# A nanobody against a secondary thiamine-phosphate synthase enzyme

The starting design was a nanobody that lay along a strand and a helix of its target, a secondary thiamine-phosphate synthase enzyme from Alphaproteobacteria. All structures and outcomes here were computed, and none was measured experimentally.

Target sequence: MKQEFFDVMVDTPGKSLRDISGVIQREVSDRGFDSGLLTIWCVHTGAALLVQANADEQVTADIEAFFEELVPKVPGKYRHKPTEDDNAPSHLRSLLTQTQISIPVEQGRLPLGKVQSLFLFEHREAPKTRTLKVHYIGA

Starting nanobody: QVQLVESGGALVQPGGSLRLSCAASGFSISGLTVRWYRQAPGKEREWVAGMYPDPSIRSYEDSVKGRFTISRDDARNTVYLQMNSLKPEDTAVYYCNVLRDRHYWGQGTQVTVSS

Folding the sequences together gives this model.
Amino acid sequence: MKQEFFDVMVDTPGKSLRDISGVIQREVSDRGFDSGLLTIWCVHTGAALLVQANADEQVTADIEAFFEELVPKVPGKYRHKPTEDDNAPSHLRSLLTQTQISIPVEQGRLPLGKVQSLFLFEHREAPKTRTLKVHYIGA
Amino acid sequence: QVQLVESGGALVQPGGSLRLSCAASGFSISGLTVRWYRQAPGKEREWVAGMYPDPSIRSYEDSVKGRFTISRDDARNTVYLQMNSLKPEDTAVYYCNVLRDRHYWGQGTQVTVSS
């Protein structure tokens, strides 16, 4: 039984869904993770993790349009005063999205469906650097 | 002939900085994952940092995060490791690595952090 930790740093250009599936799978393969549980923790309140369709950028656009309608950036709408590091809409987006994802490792592979990818969902408009803490426990 | 050649290792004081370079020849690093490893005396070689074909994504061993920065210049076919706030624990031979059909390693460059 092994236990390993590492960080993945992702530069985001602003609001986006960044596919990290290939990076995580490569780390699983290169580290010899065979069978176990891999957990990814986003250490930011301005970004989230999700598994979503990977084949159609229109789905990504619809997701972003949905959140823009649901939690718009409107002056005076929110009691929390926005700063560069803390934006009220991003906090509300984070309420509806995930801080962490746990994914099984089976025979050295993440069991993502053919059209599934693991994404980092950036909620902020300004470019950011996001840290994901990755933890594996298993064989 | 595929080669990786590390350079930039030196003796520095604690708190100092160094920039390591890894020049590749005989193949292009473009589209490949590149990594730095290190080996302290009497210890096994350990992974330090990785950079992926998408350079906006990179990974670090916990003890170097925030102090070390991996980068690449695909036009110069070179990988870099910027090391800041160096500690005696960072003393090691540093190796550049690429996995293609097999692991390719450079000869290593010695970094010594000592008062």
């Amino acid at each position: 039984m092994k236990q390993e930790f590492f960080d993945v740093m992702v530069d985001t250009p602003g609001k986006s869904l960044r596919d990290i599936s290939g990076v995580i799978q490569r780390e699983v393969s290169d580290r010899g993770f065979d069978s176990g549980l891999l957990t990814i923790w986003c250490v930011h309140t301005g970004a989230a993790l999700l598994v979503q369709a990977n084949a159609d950028e229109q789905v990504t656009a619809d997701i972003e349009a949905f959140f823009e309608e649901l939690v718009p950036k409107v002056p005076g709408k929110y009691r929390h005063k926005p700063t560069e590091d803390d934006n009220a809409p991003s906090h509300l987006r984070s309420l509806l999205t995930q801080t962490q994802i746990s994914i099984p490792v089976e025979q050295g592979r993440l069991p993502l469906g053919k059209v599934q990818s693991l994404f980092l969902f950036e909620h902020r408009e300004a470019p950011k650097t996001r840290t994901l803490k990755v933890h594996y426990i298993g064989a | 002939q595929v080669q990786l050649v590390e350079s930039g290792g030196a003796l520095v004081q604690p708190g100092g900085s160094l920039r390591l370079s890894c020049a590749a020849s005989g193949f292009s690093i473009s589209g490949l994952t590149v990594r730095w490893y290190r080996q302290a005396p009497g210890k096994e070689r350990e992974w330090v940092a990785g950079m992926y074909p998408d350079p906006s994504i990179r990974s670090y061993e916990d003890s170097v995060k925030g102090r070390f920065t991996i980068s690449r210049d695909d036009a110069r076919n070179t990988v870099y490791l910027q090391m800041n706030s160096l500690k005696p624990e960072d003393t090691a031979v540093y190796y550049c690595n690429v996995l293609r059909d097999r692991h390719y390693w450079g000869q290593g460059t010695q970094v010594t952090v000592s008062s």

Numbering runs sequentially along each chain and follows no antibody scheme. The binder's Ser56, Arg58 and Tyr60 made backbone hydrogen bonds with Asp11, Met9 and Asp7 of the target strand. Binder residues Tyr52 and Arg35 faced the helix, and framework Trp47 rested against target Phe6 and Arg31. Each variant was made from the working design, the best so far, and compared with it.

## CDR2 and its surroundings

The first variant combined Thr33Leu in CDR1 with Pro53Arg in CDR2, where both original residues only grazed target Arg26. It scored below the working design and had no reliable pose. An arginine near Arg26 may have been repelled, but the two substitutions could not be judged separately.

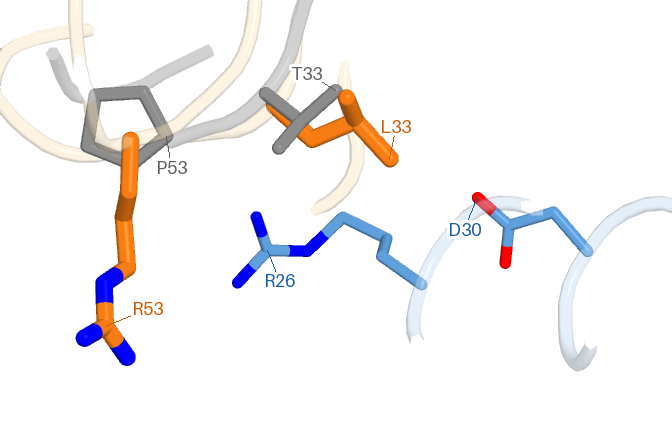
Thr33Leu and Pro53Arg overlaid on the earlier pose near Arg26 and Asp30, with old side chains gray, new ones orange and target residues blue. These views use one predicted model apiece and draw its polar contacts as dashes; a bond that most other predictions lack is treated as absent in the text.

Ser56Arg replaced a serine that lay against target Asp11, paired with its backbone and hydrogen-bonded to target Arg18. The variant was predicted to bind more weakly, and its placement was uncertain. A long, positive side chain probably fitted poorly beside Arg18.

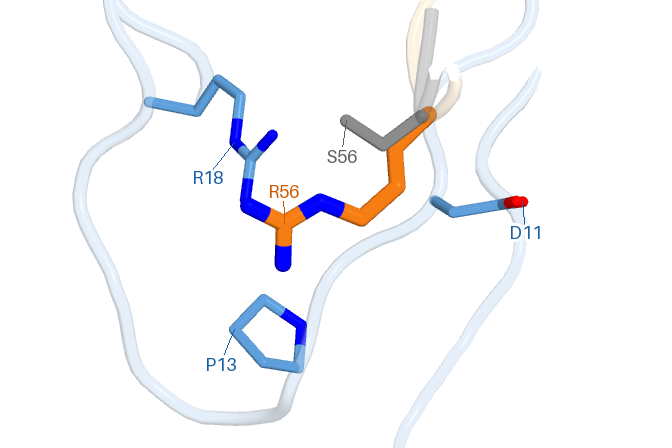
Ser56Arg with target Asp11, Pro13 and Arg18.

The binder's Arg58 lay over target Met9 and formed a salt bridge with Asp11. Changing it through Arg58Gln was expected to reduce affinity. No dependable pose emerged; the shorter, neutral glutamine would have given up the salt bridge, perhaps with nothing in exchange.

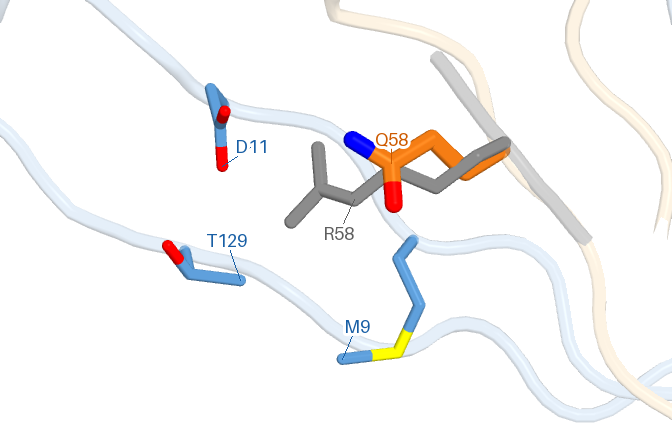
Arg58Gln on the earlier pose, near target Met9, Asp11 and Thr129.

Ser56Gln and Ile57Leu together altered the serine by target Asp11 and Arg18 and the isoleucine against target Val10 and Val23. The pair was predicted to be damaging and left the pose unresolved. Either a longer residue at 56 or different branching at 57 could have disturbed the fit along the strand.

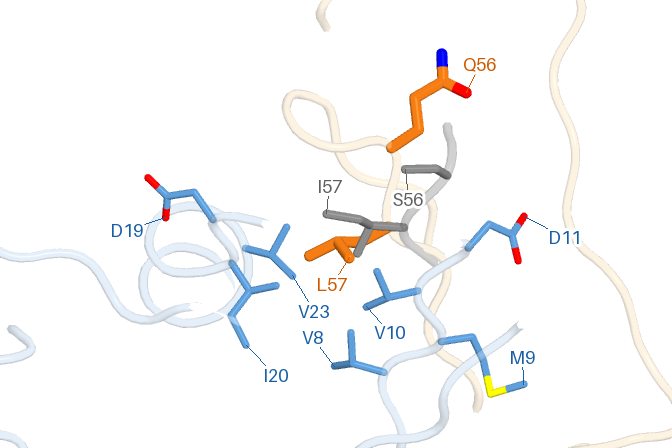
Ser56Gln and Ile57Leu on the earlier pose, among target residues including Val10, Asp11 and Val23.

Arg58Leu returned to the arginine spanning target Met9 and Asp11. This variant scored below the working design, with no clear placement. Leucine might suit methionine, but it offered no polar group to the aspartate.

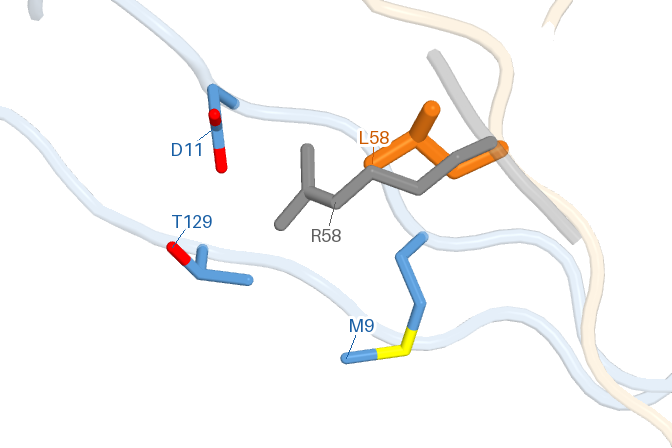
Arg58Leu on the earlier pose, beside target Met9, Asp11 and Thr129.

## CDR1 and the contacts with Arg18 and the helix

Ile29Val shortened a CDR1 residue that had no consistent contact with the target. It was expected to enhance affinity and entered the working design. Val29 made no steady contact either. Binder Lys65 no longer sat near the like-charged target Lys133, but the contacts gave no clear explanation for the gain.

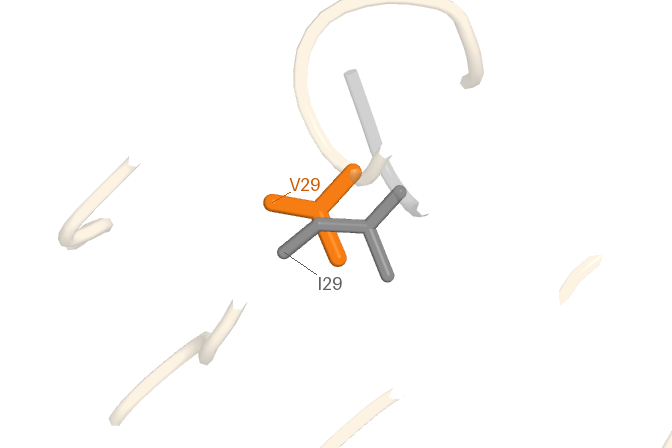
Ile29Val, with no target residue near enough to be drawn.

Asp54Asn neutralized the CDR2 aspartate that formed a salt bridge with target Arg18. Predicted binding was much weaker, and the pose became uncertain. Because asparagine is nearly the same size, the negative charge was probably what mattered.

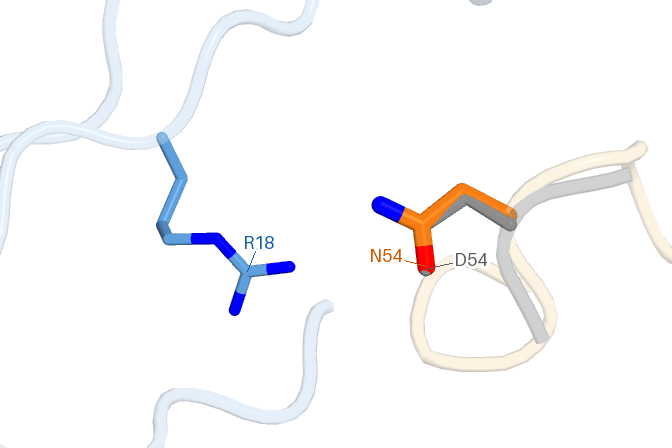
Asp54Asn beside target Arg18.

Tyr52Val and Arg58Phe came together. The tyrosine had lain against target Val23 and Glu27, hydrogen-bonding to the latter, while the arginine had engaged target Met9 and Asp11. The variant scored far below the working design and could not be placed reliably. Both positions lost a polar link to a target carboxylate, so either could have been responsible.

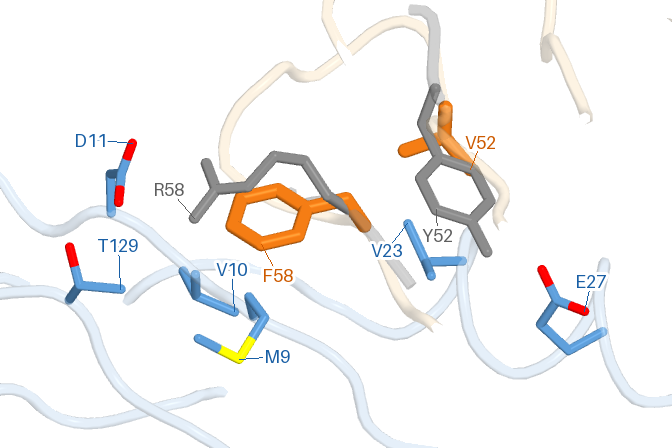
Tyr52Val and Arg58Phe on the earlier pose, with target Met9, Asp11, Val23 and Glu27.

Arg35Lys changed a CDR1 residue that by then bridged to Glu27 and Asp30 on the target helix and also pressed against Asp30. The variant was predicted to bind more tightly and became the working design. Lysine kept both salt bridges without that packing, so a slimmer cation may have fitted more easily. Binder Lys65 again approached target Lys133, suggesting that this repulsion was not decisive.

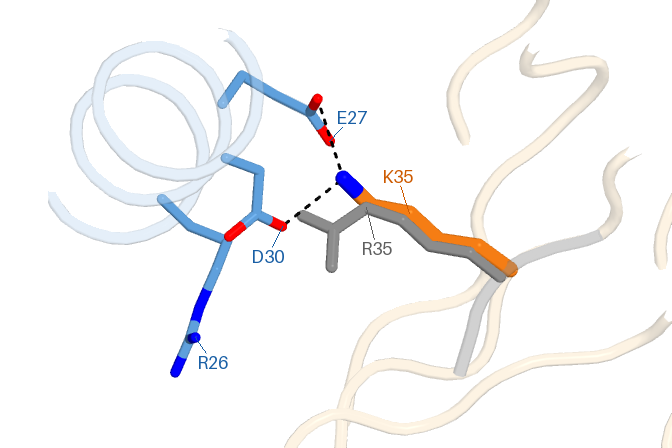
Arg35Lys facing target Arg26, Glu27 and Asp30.

Tyr52Ser removed the ring that met target Val23 and Glu27. It was predicted to be severely damaging, and no trustworthy pose remained. Serine has a hydroxyl, but was presumably too short to reach Glu27 or cover Val23.

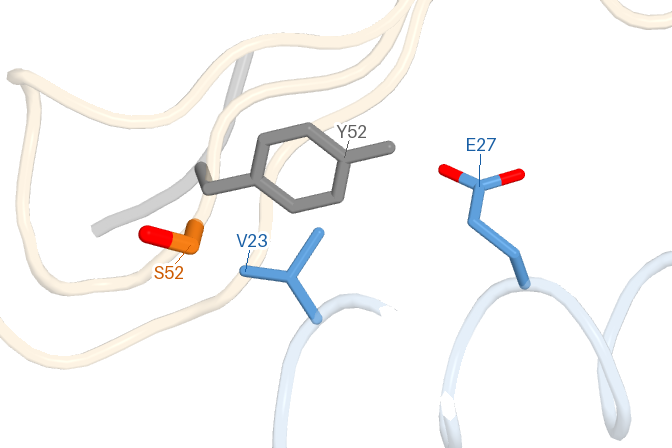
Tyr52Ser near target Val23 and Glu27.

Thr33Asp and Ser59Lys replaced a threonine at the fringe of target Arg26 and a serine against target Val8. Together they were expected to reduce affinity sharply. The pose was undefined, leaving it unknown whether Asp33 could pair with Arg26 or whether Lys59 crowded the strand.

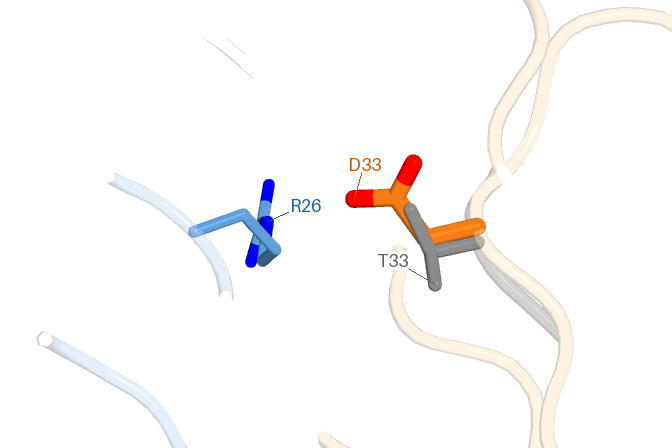
Thr33Asp on the earlier pose, next to target Arg26.

Lys35His and Asp54Gln changed the binder's charged partners for target Glu27 and Asp30 and for target Arg18, respectively. The variant scored below the working design. It adopted a different pose, with His35 against target Asp11 and hydrogen-bonded to it, and Gln54 pairing backbones with target Asp19. The lost salt bridges had probably helped to fix the original orientation.

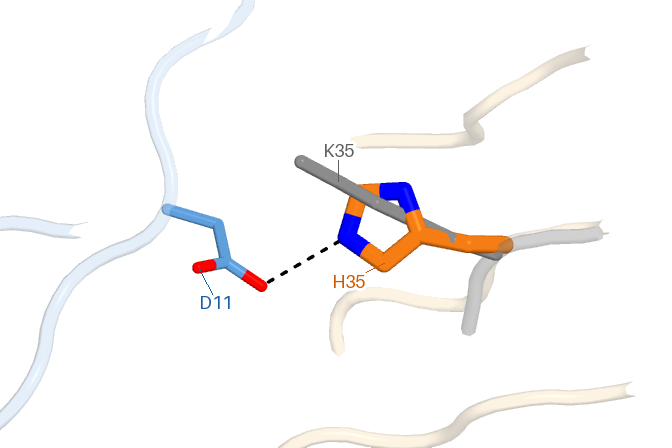
Lys35His near target Asp11, with the old binder laid onto the new pose.

## The valine patch, the strand and CDR3

Ile57Trp enlarged the residue lodged against target Val10 and Val23. The variant was predicted to bind far more weakly and lacked a settled pose. The indole was probably too bulky for the space between strand and helix.

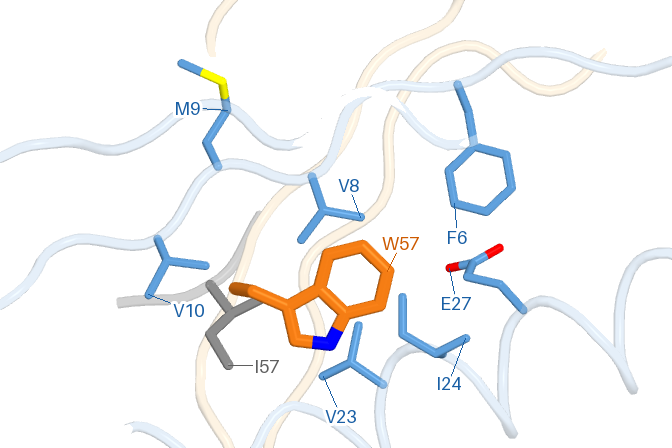
Ile57Trp on the earlier pose, among target residues including Val8, Val10, Val23 and Ile24.

Tyr52Trp, at the contact with target Val23 and Glu27, was paired with Leu99Tyr, at a CDR3 position that brushed target Arg26 and Asp30. This variant scored well below the working design, without a credible pose. Tryptophan could not have reproduced the tyrosine's hydroxyl, though added bulk at either position might also have interfered.

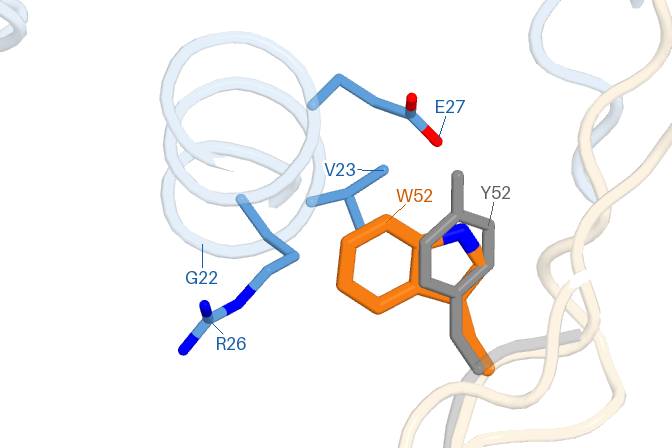
Tyr52Trp beside target Gly22, Val23, Arg26 and Glu27.

Tyr52Phe kept the ring that lay against target Val23 and removed the hydroxyl that bonded to target Glu27. It was expected to reduce affinity greatly, and the placement was again unreliable. So small a change pointed to that hydrogen bond as an important anchor.

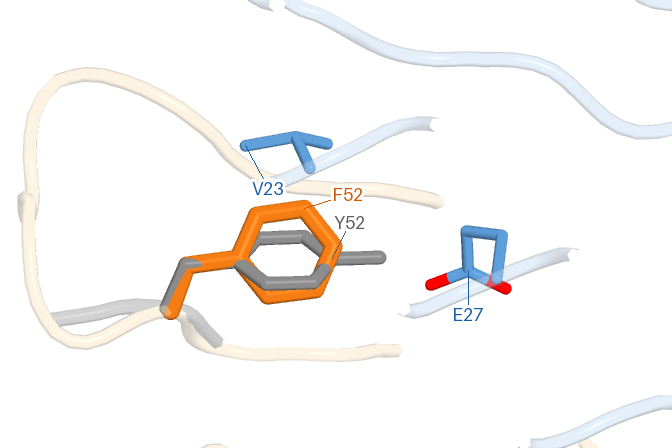
Tyr52Phe with target Val23 and Glu27.

Arg58Tyr replaced the arginine paired with target Met9 and Asp11, while Asn97Glu changed a CDR3 residue with no lasting target contact. The combination was predicted to be strongly advantageous, and both were carried forward. Tyr58 kept the backbone bond to Met9, lay against Met9 and Asp11, and hydrogen-bonded to Asp11. Glu97 formed a salt bridge with target Arg26.

Elsewhere in the binder, Ser59 gained a hydrogen bond to the backbone of target Asp7, Tyr60 lost its own, and Trp47 left target Phe6 and Arg31. Better coverage of the strand and the new charge pair could both have contributed.

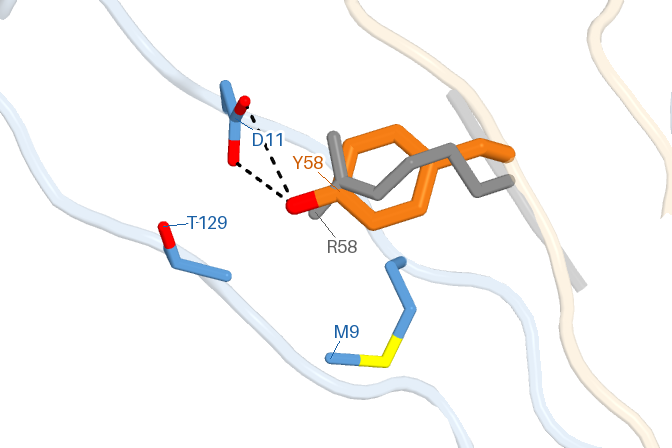
Arg58Tyr with target Met9, Asp11 and Thr129.

In this new background, Tyr52Ala cut back the side chain contacting target Val23 and Glu27. The variant was predicted to bind more weakly. It retained a pose, but Ala52 only skimmed Val23 and the bond to Glu27 was gone. Binder Lys35 now leaned on target Arg26, and Ser59 lost its bond to target Asp7. The recently gained contacts may have cushioned the loss of the tyrosine.

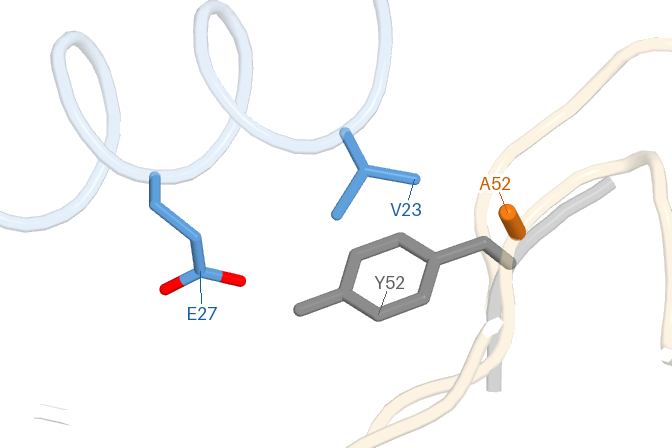
Tyr52Ala near target Val23 and Glu27.

Tyr58Arg reverted the tyrosine covering target Met9 and Asp11 while keeping Glu97. It scored far below the working design. Arginine restored the salt bridge to Asp11, and binder Trp47 and Tyr60 regained packing contacts, but position 58 no longer packed on the strand and Ser59 lost its hydrogen bond. With Glu97 present, a ring that both covered the strand and bonded to Asp11 appeared to be worth more than a charge pair.

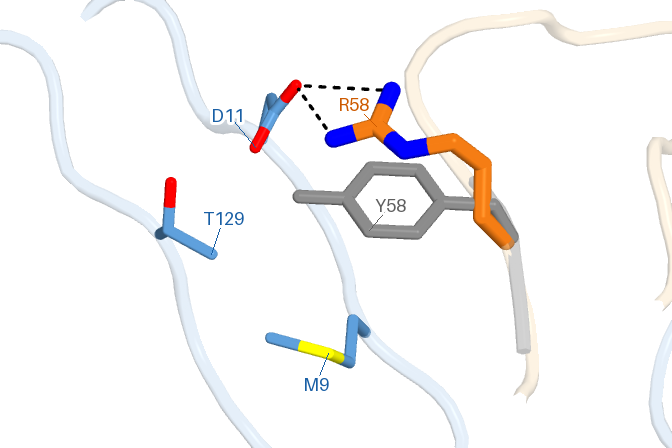
Tyr58Arg beside target Met9, Asp11 and Thr129.

## The whole interface

The best design carried Ile29Val, Arg35Lys, Arg58Tyr and Asn97Glu. It scored far above the starting design, and its interface was predicted with confidence.

Final nanobody: QVQLVESGGALVQPGGSLRLSCAASGFSVSGLTVKWYRQAPGKEREWVAGMYPDPSIYSYEDSVKGRFTISRDDARNTVYLQMNSLKPEDTAVYYCEVLRDRHYWGQGTQVTVSS

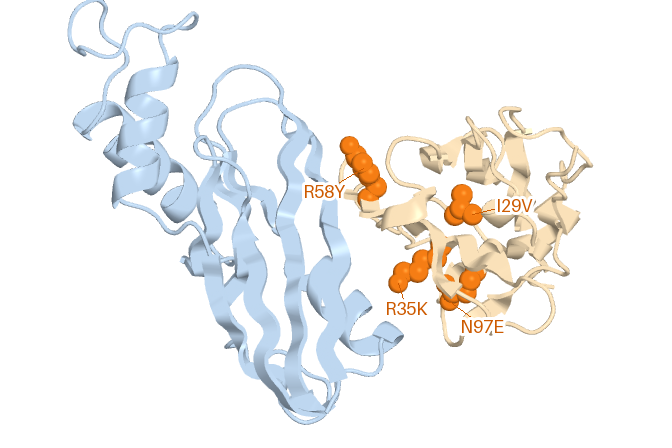
The final complex, with the target pale blue, the binder pale orange and the side chains that differ from the start as orange spheres.

Along the target strand, the predictions favored a CDR2 that paired backbones with Met9 and Asp11. That segment did best with a small serine at binder position 56, isoleucine at 57 against target Val10 and Val23, and tyrosine at 58 to cover Met9 and hydrogen-bond to Asp11.

Around the strand, they favored complementary partners for the target's charges: Asp54 for Arg18, Lys35 for Glu27 and Asp30, and the hydroxyl of Tyr52 for Glu27. Binder Glu97 supplied a partner for target Arg26, although its own contribution was never isolated. Val29 was preferred for reasons the contacts did not reveal.

The changes to avoid, by these predictions, were neutralizing Asp54, replacing Tyr52 even with phenylalanine, and placing arginine at 56, tryptophan at 57, or glutamine or leucine at 58.